User: The target is a bacterial HTH hxlR-type domain-containing protein, with this sequence: MPESPKQALIDEFAARVILDQIADKWSVMILTVLCTEPSRFNAVKRRLGSITQKALTQALRRLERNGLIARRVITSSPIAVEYSITPLGRTLKDPVFALCAWTLAHEGEVERAQQEFDTRDQCADGHGHNEASRIVRHAPFRGQDRERHLVSDEADDG

The starting design is a 64-residue minibinder: SQSEIDAAGGKRTLRLIRYYVERGRTKDAFAALSAFRARVAPENDALFFDAFFTFQVSMNRANR

Backbone model:
Amino acid sequence: MPESPKQALIDEFAARVILDQIADKWSVMILTVLCTEPSRFNAVKRRLGSITQKALTQALRRLERNGLIARRVITSSPIAVEYSITPLGRTLKDPVFALCAWTLAHEGEVERAQQEFDTRDQCADGHGHNEASRIVRHAPFRGQDRERHLVSDEADDG
Amino acid sequence: SQSEIDAAGGKRTLRLIRYYVERGRTKDAFAALSAFRARVAPENDALFFDAFFTFQVSMNRANR
């Protein structure tokens, strides 16, 4: 049972719970690998590269629990365990691809929004919190195009 | 056959993804992937997913 009325509303939006279970890079990559072909644990781990055995075990359990992959014991010699995508899991192919398309189409806009936020956030600390000794406000951490008016929204200190 | 066409298309797509991502041309890599997605027969979509996985790994490693 839910513990409070607010928690009951959150639980009734079950899509959020499922999203929390699958919206990470390992889950998405595992699903993509298994859409390619059924695979054993070590084959998946090799393809992902940097994932730890613990993280892969946990992600596979989570995906199986949500019905997105199936686990099968193969009774050949030697006995092995194989994971495969389910029909339900395959329905995620289009949402995942669309998200990738969105990120690439809008990465410049998002980067500009981040830069604008970071600039405003520093300026919003104006009363006494402005560490005035941080002119150019952030030491030139940039190896990129040196900012001048040419990119130009002129900052106050220009 | 269609399966032979798609297998060749998949190999070509993998080479293009690796080539473009190594050169910071992420949108070109994704365009190659998208073009293959549109051409691959549904019964051969494993070839698309292999290319898509390669793209995902490449993006995580490219850092930019």
């Amino acid at each position: 049972m839910p513990e409070s009325p607010k928690q009951a509303l959150i639980d009734e939006f079950a899509a959020r719970v499922i999203l929390d279970q699958i919206a990470d890079k390992w889950s998405v990559m595992i699903l993509t690998v298994l859409c390619t072909e059924p695979s054993r644990f070590n084959a998946v781990k090799r393809r992902l590269g940097s994932i730890t055995q613990k993280a892969l075990t946990q992600a596979l359990r989570r995906l199986e629990r949500n019905g997105l992959i199936a686990r099968r014991v193969i009774t050949s010699s030697p006995i092995a365990v194989e994971y495969s995508i389910t029909p339900l899991g395959r329905t995620l192919k289009d949402p995942v691809f669309a998200l990738c398309a969105w990120t690439l189409a809008h990465e410049g806009e998002v980067e500009r929004a981040q830069q604008e936020f970071d600039t405003r956030d520093q300026c919003a600390d104006g009363h006494g919190h402005n560490e005035a000794s941080r002119i150019v406000r952030h030491a030139p951490f940039r190896g990129q195009d040196r900012e001048r008016h040419l990119v130009s929204d002129e900052a106050d200190d220009g | 056959s269609q399966s032979e066409i798609d297998a060749a298309g998949g190999k070509r797509t993998l080479r293009l993804i690796r080539y473009y991502v190594e050169r910071g041309r992420t949108k070109d890599a994704f365009a190659a992937l998208s073009a293959f997605r549109a051409r691959v027969a549904p019964e051969n979509d494993a070839l698309f997913f292999d290319a898509f996985f390669t793209f995902q790994v490449s993006m995580n490693r490219a850092n930019r």

Where do the two meet?

Expert: The site is mostly helical. One stretch of the target presents M29, T32, V33, C35 and T36, with R47 nearby. Another presents a hydrophobic patch of V96, F97, C100, A101 and L104, bordered by the charged R90, K93 and D94. The binder covers both using its second and third helices. Every structure and every effect on binding here is a computational judgment from a predicted complex, and none is a measurement.

User: One candidate pairs the binder replacements R37K and N60D. R37 forms a salt bridge with target D94 and leans on F97, while N60 only grazes target K25 and M29. Is the pair an upgrade over the starting design?

Expert: No, it's predicted to be a sideways move, so the start remains the running best. K37 keeps both partners, probably because lysine also offers a positive charge on a long chain, and D60 lies against target G143. Neither replacement is assessed alone.

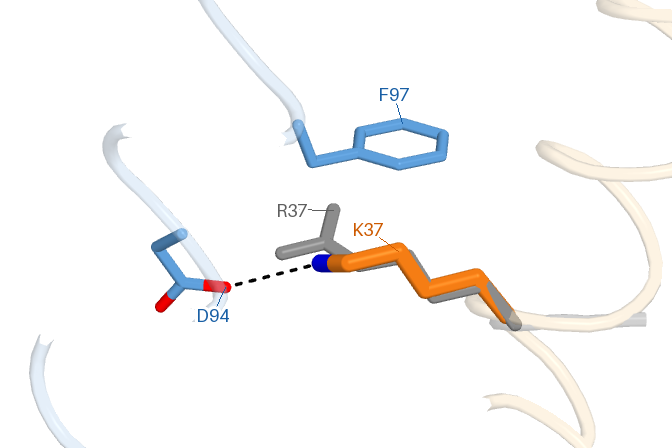
R37K beside target D94 and F97, with the old side chain in gray, the new one in orange and target residues in blue. Dashes in these pictures mark polar contacts in a single prediction; the text counts only contacts that most of the models share.

User: L33, in the binder's second helix, rests against target F97. Is binding preserved, improved, or reduced following L33N?

Expert: Greatly reduced, the prediction says. The candidate has no reliable placement on the target, so its contacts can't be read. A polar amide is likely a poor substitute for leucine against an aromatic ring.

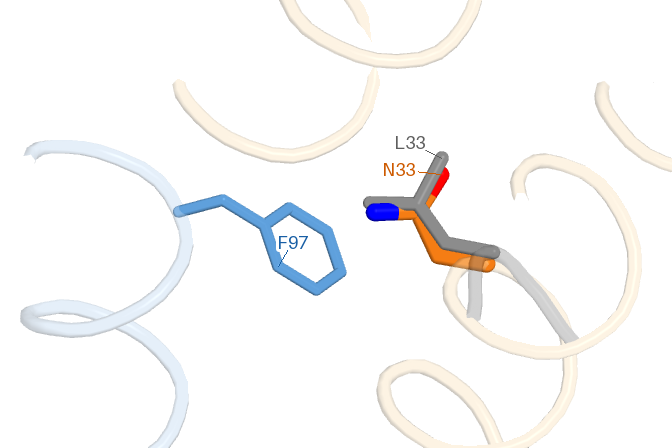
L33N and target F97, with the candidate laid onto the earlier pose.

User: F49, in the binder's third helix, touches target T32, C35, T36 and K93. True or false: the F49Y variant would outperform the running best.

Expert: False, the two are predicted to tie, and F49 stays. The binder shifts, with Y49 still meeting target C35, T36 and K93, but neither it nor binder F53 reaching T32. This spot seems to tolerate a hydroxyl without profiting from it.

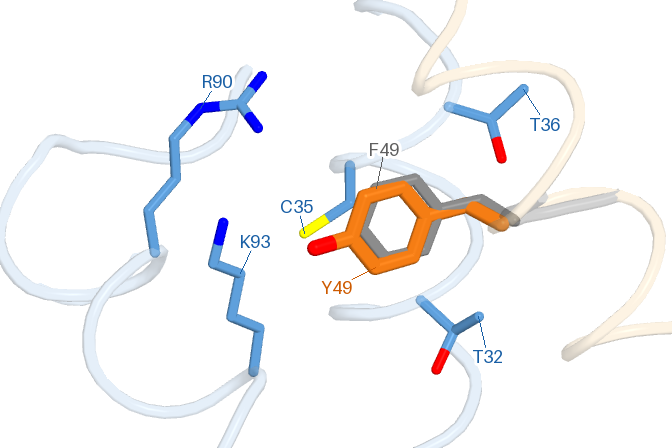
F49Y among target T32, C35, T36, R90 and K93, with the old binder laid onto the new pose.

User: Binder F30 reaches from the second helix to target F97, C100, A101 and L104. In which direction does F30T push binding?

Expert: Steeply downward in the prediction, with no trustworthy bound arrangement. Threonine is small and partly polar, so it presumably cannot cover the hydrophobic patch that the ring spans.

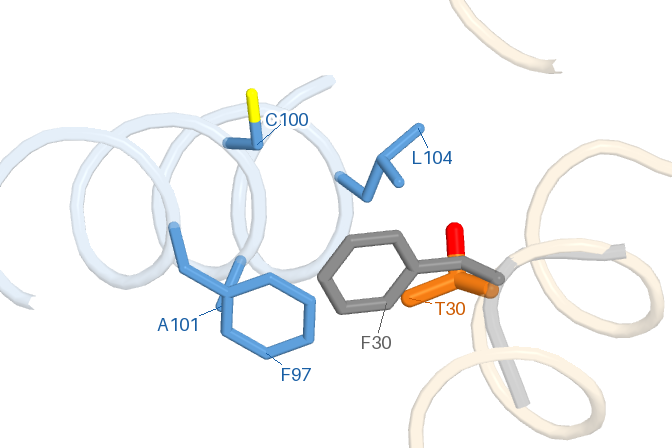
F30T superimposed on the earlier pose, with target F97, C100, A101 and L104.

User: S34, also in the binder's second helix, just brushes target F97. Is S34I an upgrade over the running best?

Expert: No, it's a predicted downgrade, and the binder's position becomes uncertain. Serine's faint contact does little to explain this, though a branched side chain might crowd the packing around target F97.

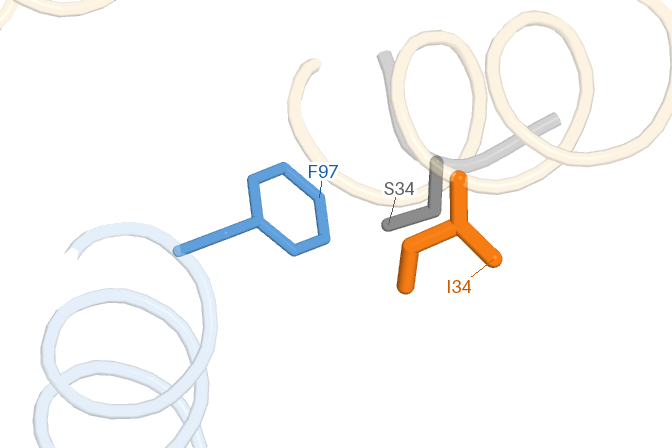
S34I next to target F97.

User: Back at binder F30, whose ring lies across target F97, C100, A101 and L104, is binding preserved, improved, or reduced following F30L?

Expert: Predicted binding is sharply reduced, and no dependable complex emerges. Leucine is fully nonpolar, which suggests that hydrophobicity alone is insufficient here and that the ring's size or flat shape matters.

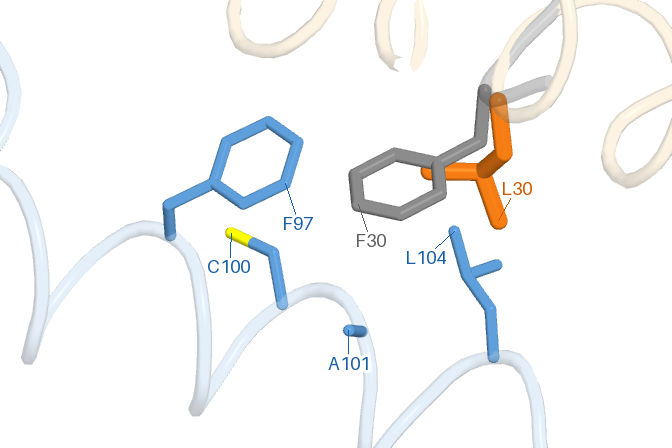
F30L placed on the earlier pose, facing target F97, C100, A101 and L104.

User: D45, in the binder's third helix, forms salt bridges with target R90 and K93. True or false: D45G would outperform the running best.

Expert: False, it's expected to underperform, and how it docks is unclear. Glycine removes the charge facing those basic residues and also tends to loosen a helix. Either could contribute.

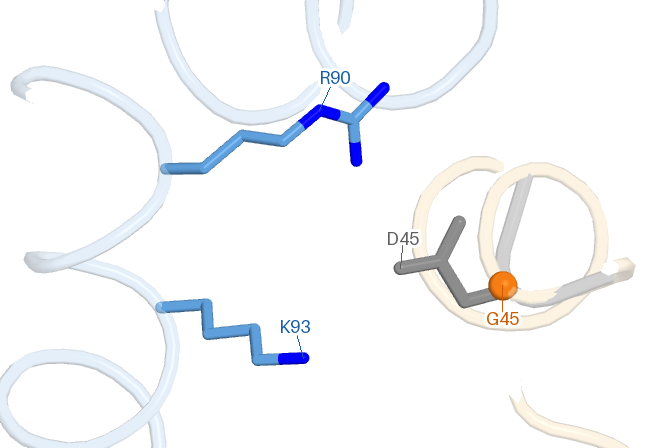
D45G near target R90 and K93, overlaid on the earlier pose.

User: Binder F52, in the third helix, sits among target T32, V96, F97 and C100. In which direction does F52Y push binding?

Expert: Downward, as computed, with no settled pose to inspect. The added hydroxyl probably lacks room or a hydrogen-bonding partner in this largely nonpolar pocket.

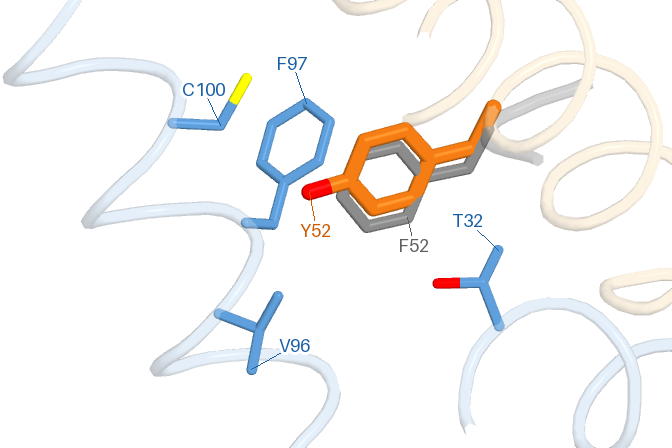
F52Y amid target T32, V96, F97 and C100.

User: Another candidate combines D45V and Q56I in the binder's third helix. D45 pairs with target R90 and K93, while Q56 touches target M29 and T32 and hydrogen-bonds to the latter. Is this an upgrade?

Expert: No, it's a large predicted downgrade, without a credible binding mode. Valine cannot make the salt bridges, and isoleucine's side chain cannot make the hydrogen bond. Both losses may matter, but their shares can't be separated.

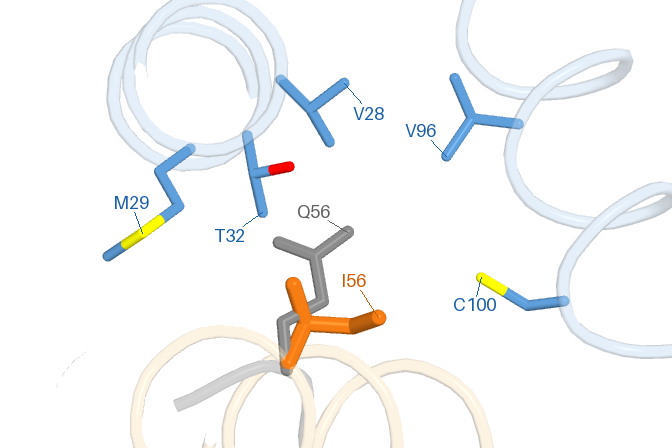
Q56I with target V28, M29, T32, V96 and C100.

User: Binder F53, in the third helix, contacts target M29, T32, V33, R47 and L48. Is binding preserved, improved, or reduced following F53L?

Expert: Improved, according to the prediction, making this the running best. L53 nestles against target V33 and R47, and binder D50 stops packing against target T36. Losing contacts doesn't explain a gain, but leucine may fit this space more comfortably than a rigid ring.

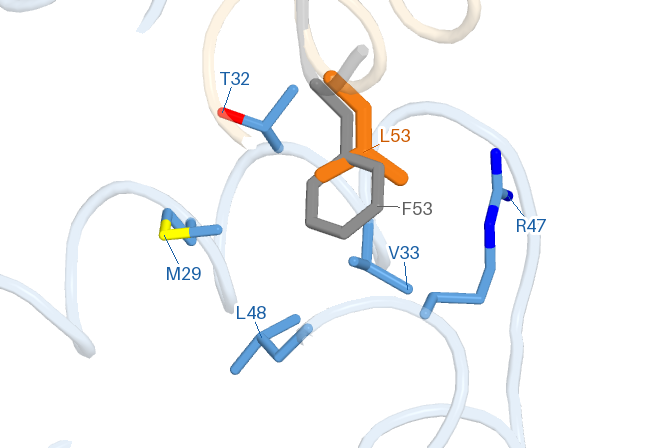
F53L alongside target M29, T32, V33, R47 and L48.

User: T26, in the binder's second helix, touches target L104. True or false: adding T26P would outperform the running best.

Expert: True, it's predicted to bind better, and T26P is carried forward with F53L. P26 keeps the contact with target L104, and binder K27 now joins it. Proline often suits the beginning of a helix, and its rigidity may help position this end against the target.

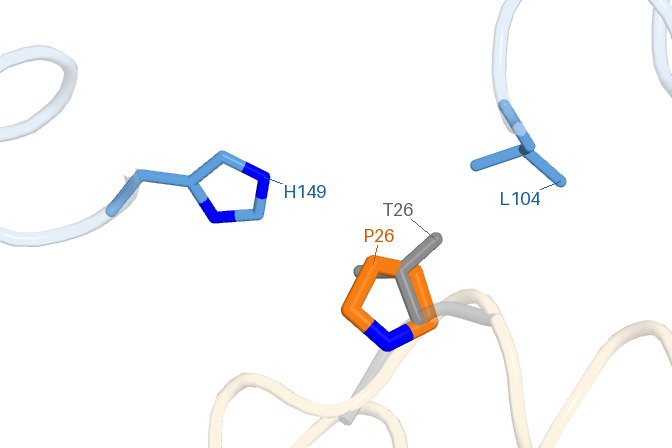
T26P with target L104 and H149, the old binder laid onto the new pose.

User: Binder F49 still lies against target T32, C35, T36 and K93. In which direction does F49D push binding?

Expert: Upward in the prediction, so F49D joins the running best. D49 holds on to target C35 and T36 and forms salt bridges with R90 and K93. Target K93 also regains a salt bridge with binder D45 and picks up packing from binder F48, while binder D50 loses its backbone hydrogen bond to target T36. Since tyrosine only tied earlier, a complementary charge appears more useful here than a ring.

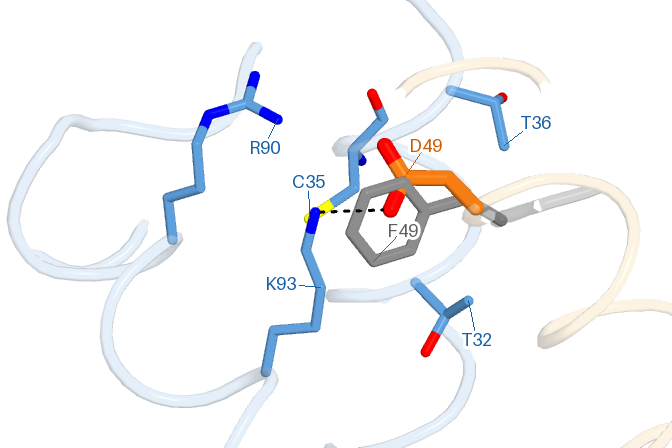
F49D among target T32, C35, T36, R90 and K93.

User: Binder F52 occupies the space between target T32, V96, F97 and C100. Is F52V an upgrade over the running best?

Expert: No, it's a severe downgrade in modelled binding. V52 reaches only target T32, and binder F48 loses touch with target K93. Valine likely leaves the pocket underfilled. Together with the tyrosine result, that suggests a close match to phenylalanine.

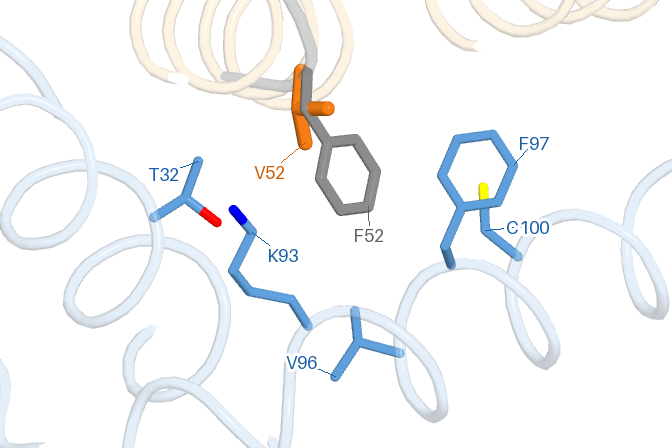
F52V with target T32, K93, V96, F97 and C100.

User: Binder F30 continues to cover target F97, C100, A101 and L104. Is binding preserved, improved, or reduced following F30I?

Expert: Computed binding is heavily reduced. The pose moves, and I30 retains only target A101 and L104. Binder R37 leaves target F97 and ends up near the like-charged target K93, which binder F48 no longer touches. As with threonine and leucine, a smaller side chain seems unable to stand in for the ring.

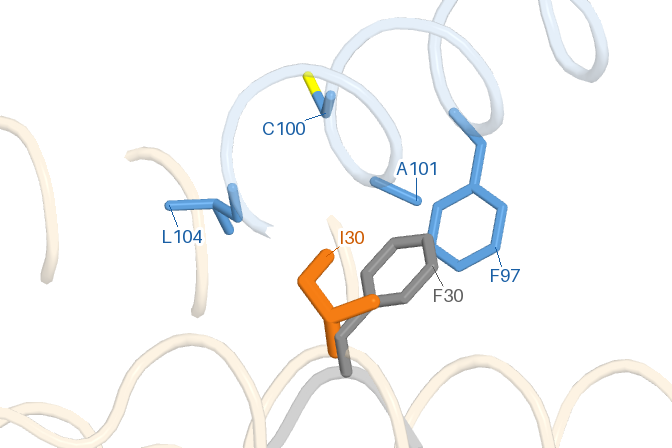
F30I facing target F97, C100, A101 and L104.

User: F55, in the binder's third helix, leans on target L104. True or false: F55L would outperform the running best.

Expert: False, it's expected to underperform by a wide margin. L55 misses target L104 and only skims C100. A new hydrogen bond from binder R64 to target S50 apparently fails to compensate. The ring's longer reach is probably what counts.

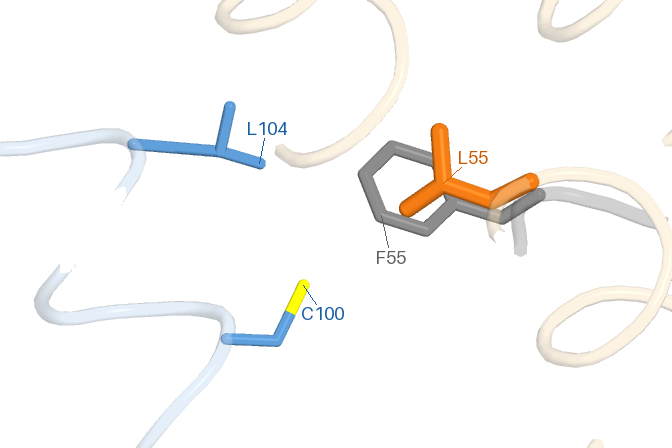
F55L near target C100 and L104.

User: K11 and L14, in the binder's first helix, have no consistent contact with the target. In which direction do K11E and L14K together push binding?

Expert: Upward, by prediction, and both enter the running best. Neither new residue settles against the target, so contacts don't explain the gain, and neither can be credited alone. An effect on the binder's own helix is possible, since glutamate and lysine three positions apart can pair.

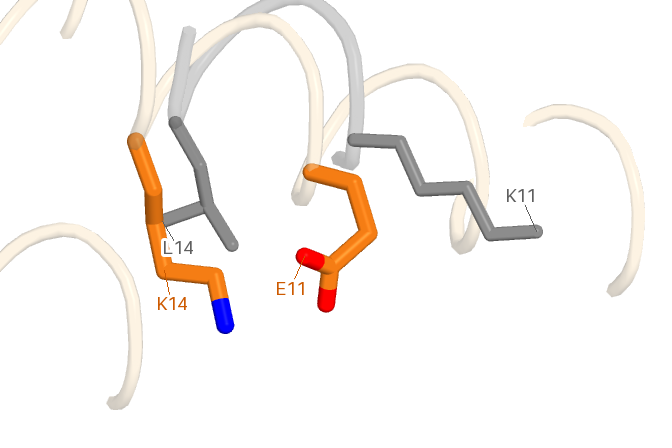
K11E and L14K, with no target residue close enough to be drawn.

User: In the running best, binder L53 touches target T32, V33 and R47. Is L53K an upgrade?

Expert: No, it's a major predicted downgrade, so leucine stays. The candidate finds no convincing position on the target. Lysine would put a positive charge near target R47 and against the nonpolar V33, which is likely unfavorable on both counts.

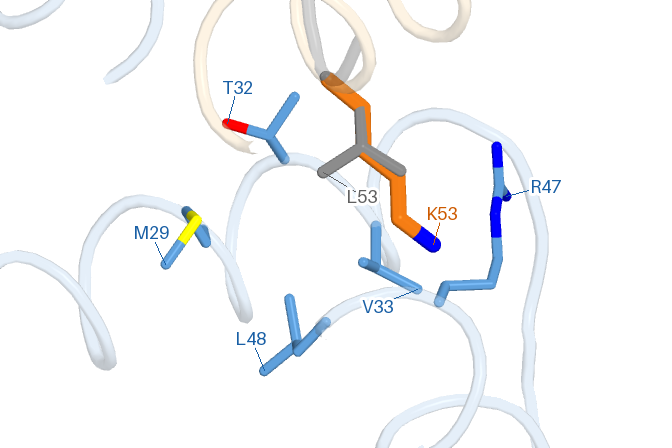
L53K set onto the earlier pose, with target M29, T32, V33, R47 and L48.

User: Which design comes out best overall?

Expert: The one carrying K11E, L14K, T26P, F49D and F53L. It is predicted to bind far better than the start, and its interface is modelled with confidence. Its sequence is: SQSEIDAAGGERTKRLIRYYVERGRPKDAFAALSAFRARVAPENDALFDDAFLTFQVSMNRANR

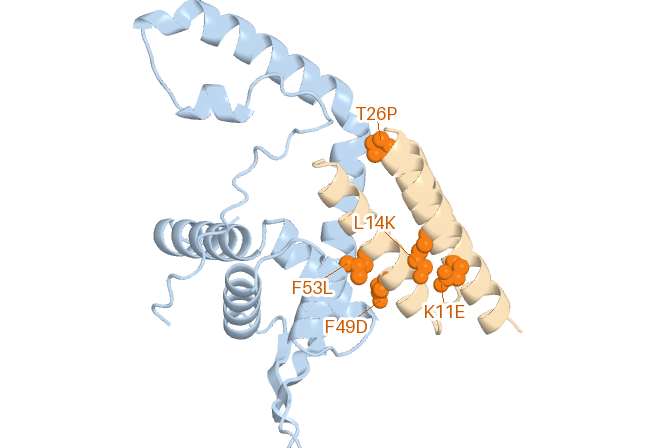
The whole final complex, with the target in pale blue, the binder in pale orange and side chains that differ from the start as orange spheres.

User: What does this target want from a binder?

Expert: The predictions favor phenylalanines at binder positions 30, 52 and 55, covering the target's hydrophobic patch from V96 to L104. Binder L33 and F48 add packing against target F97, although F48 is never varied. Proline is preferred to threonine at binder position 26, beside target L104, and leucine to phenylalanine at 53, beside target V33 and R47.

Around that core, they favor complementary charges, especially aspartates at binder positions 45 and 49 near target K93. Binder R37 pairs with target D94, a contact lysine can also make. The best design also links binder D50 to target R47, and has hydrogen bonds from binder Q56 and N60 to target T32 and K25 respectively, though no candidate isolates their value.

In the binder, the predictions argue against shrinking the rings at 30, 52 or 55, adding a hydroxyl at 52, placing a polar residue at 33 or a bulky branched one at 34, removing the acid at 45, and putting a positive charge at 53.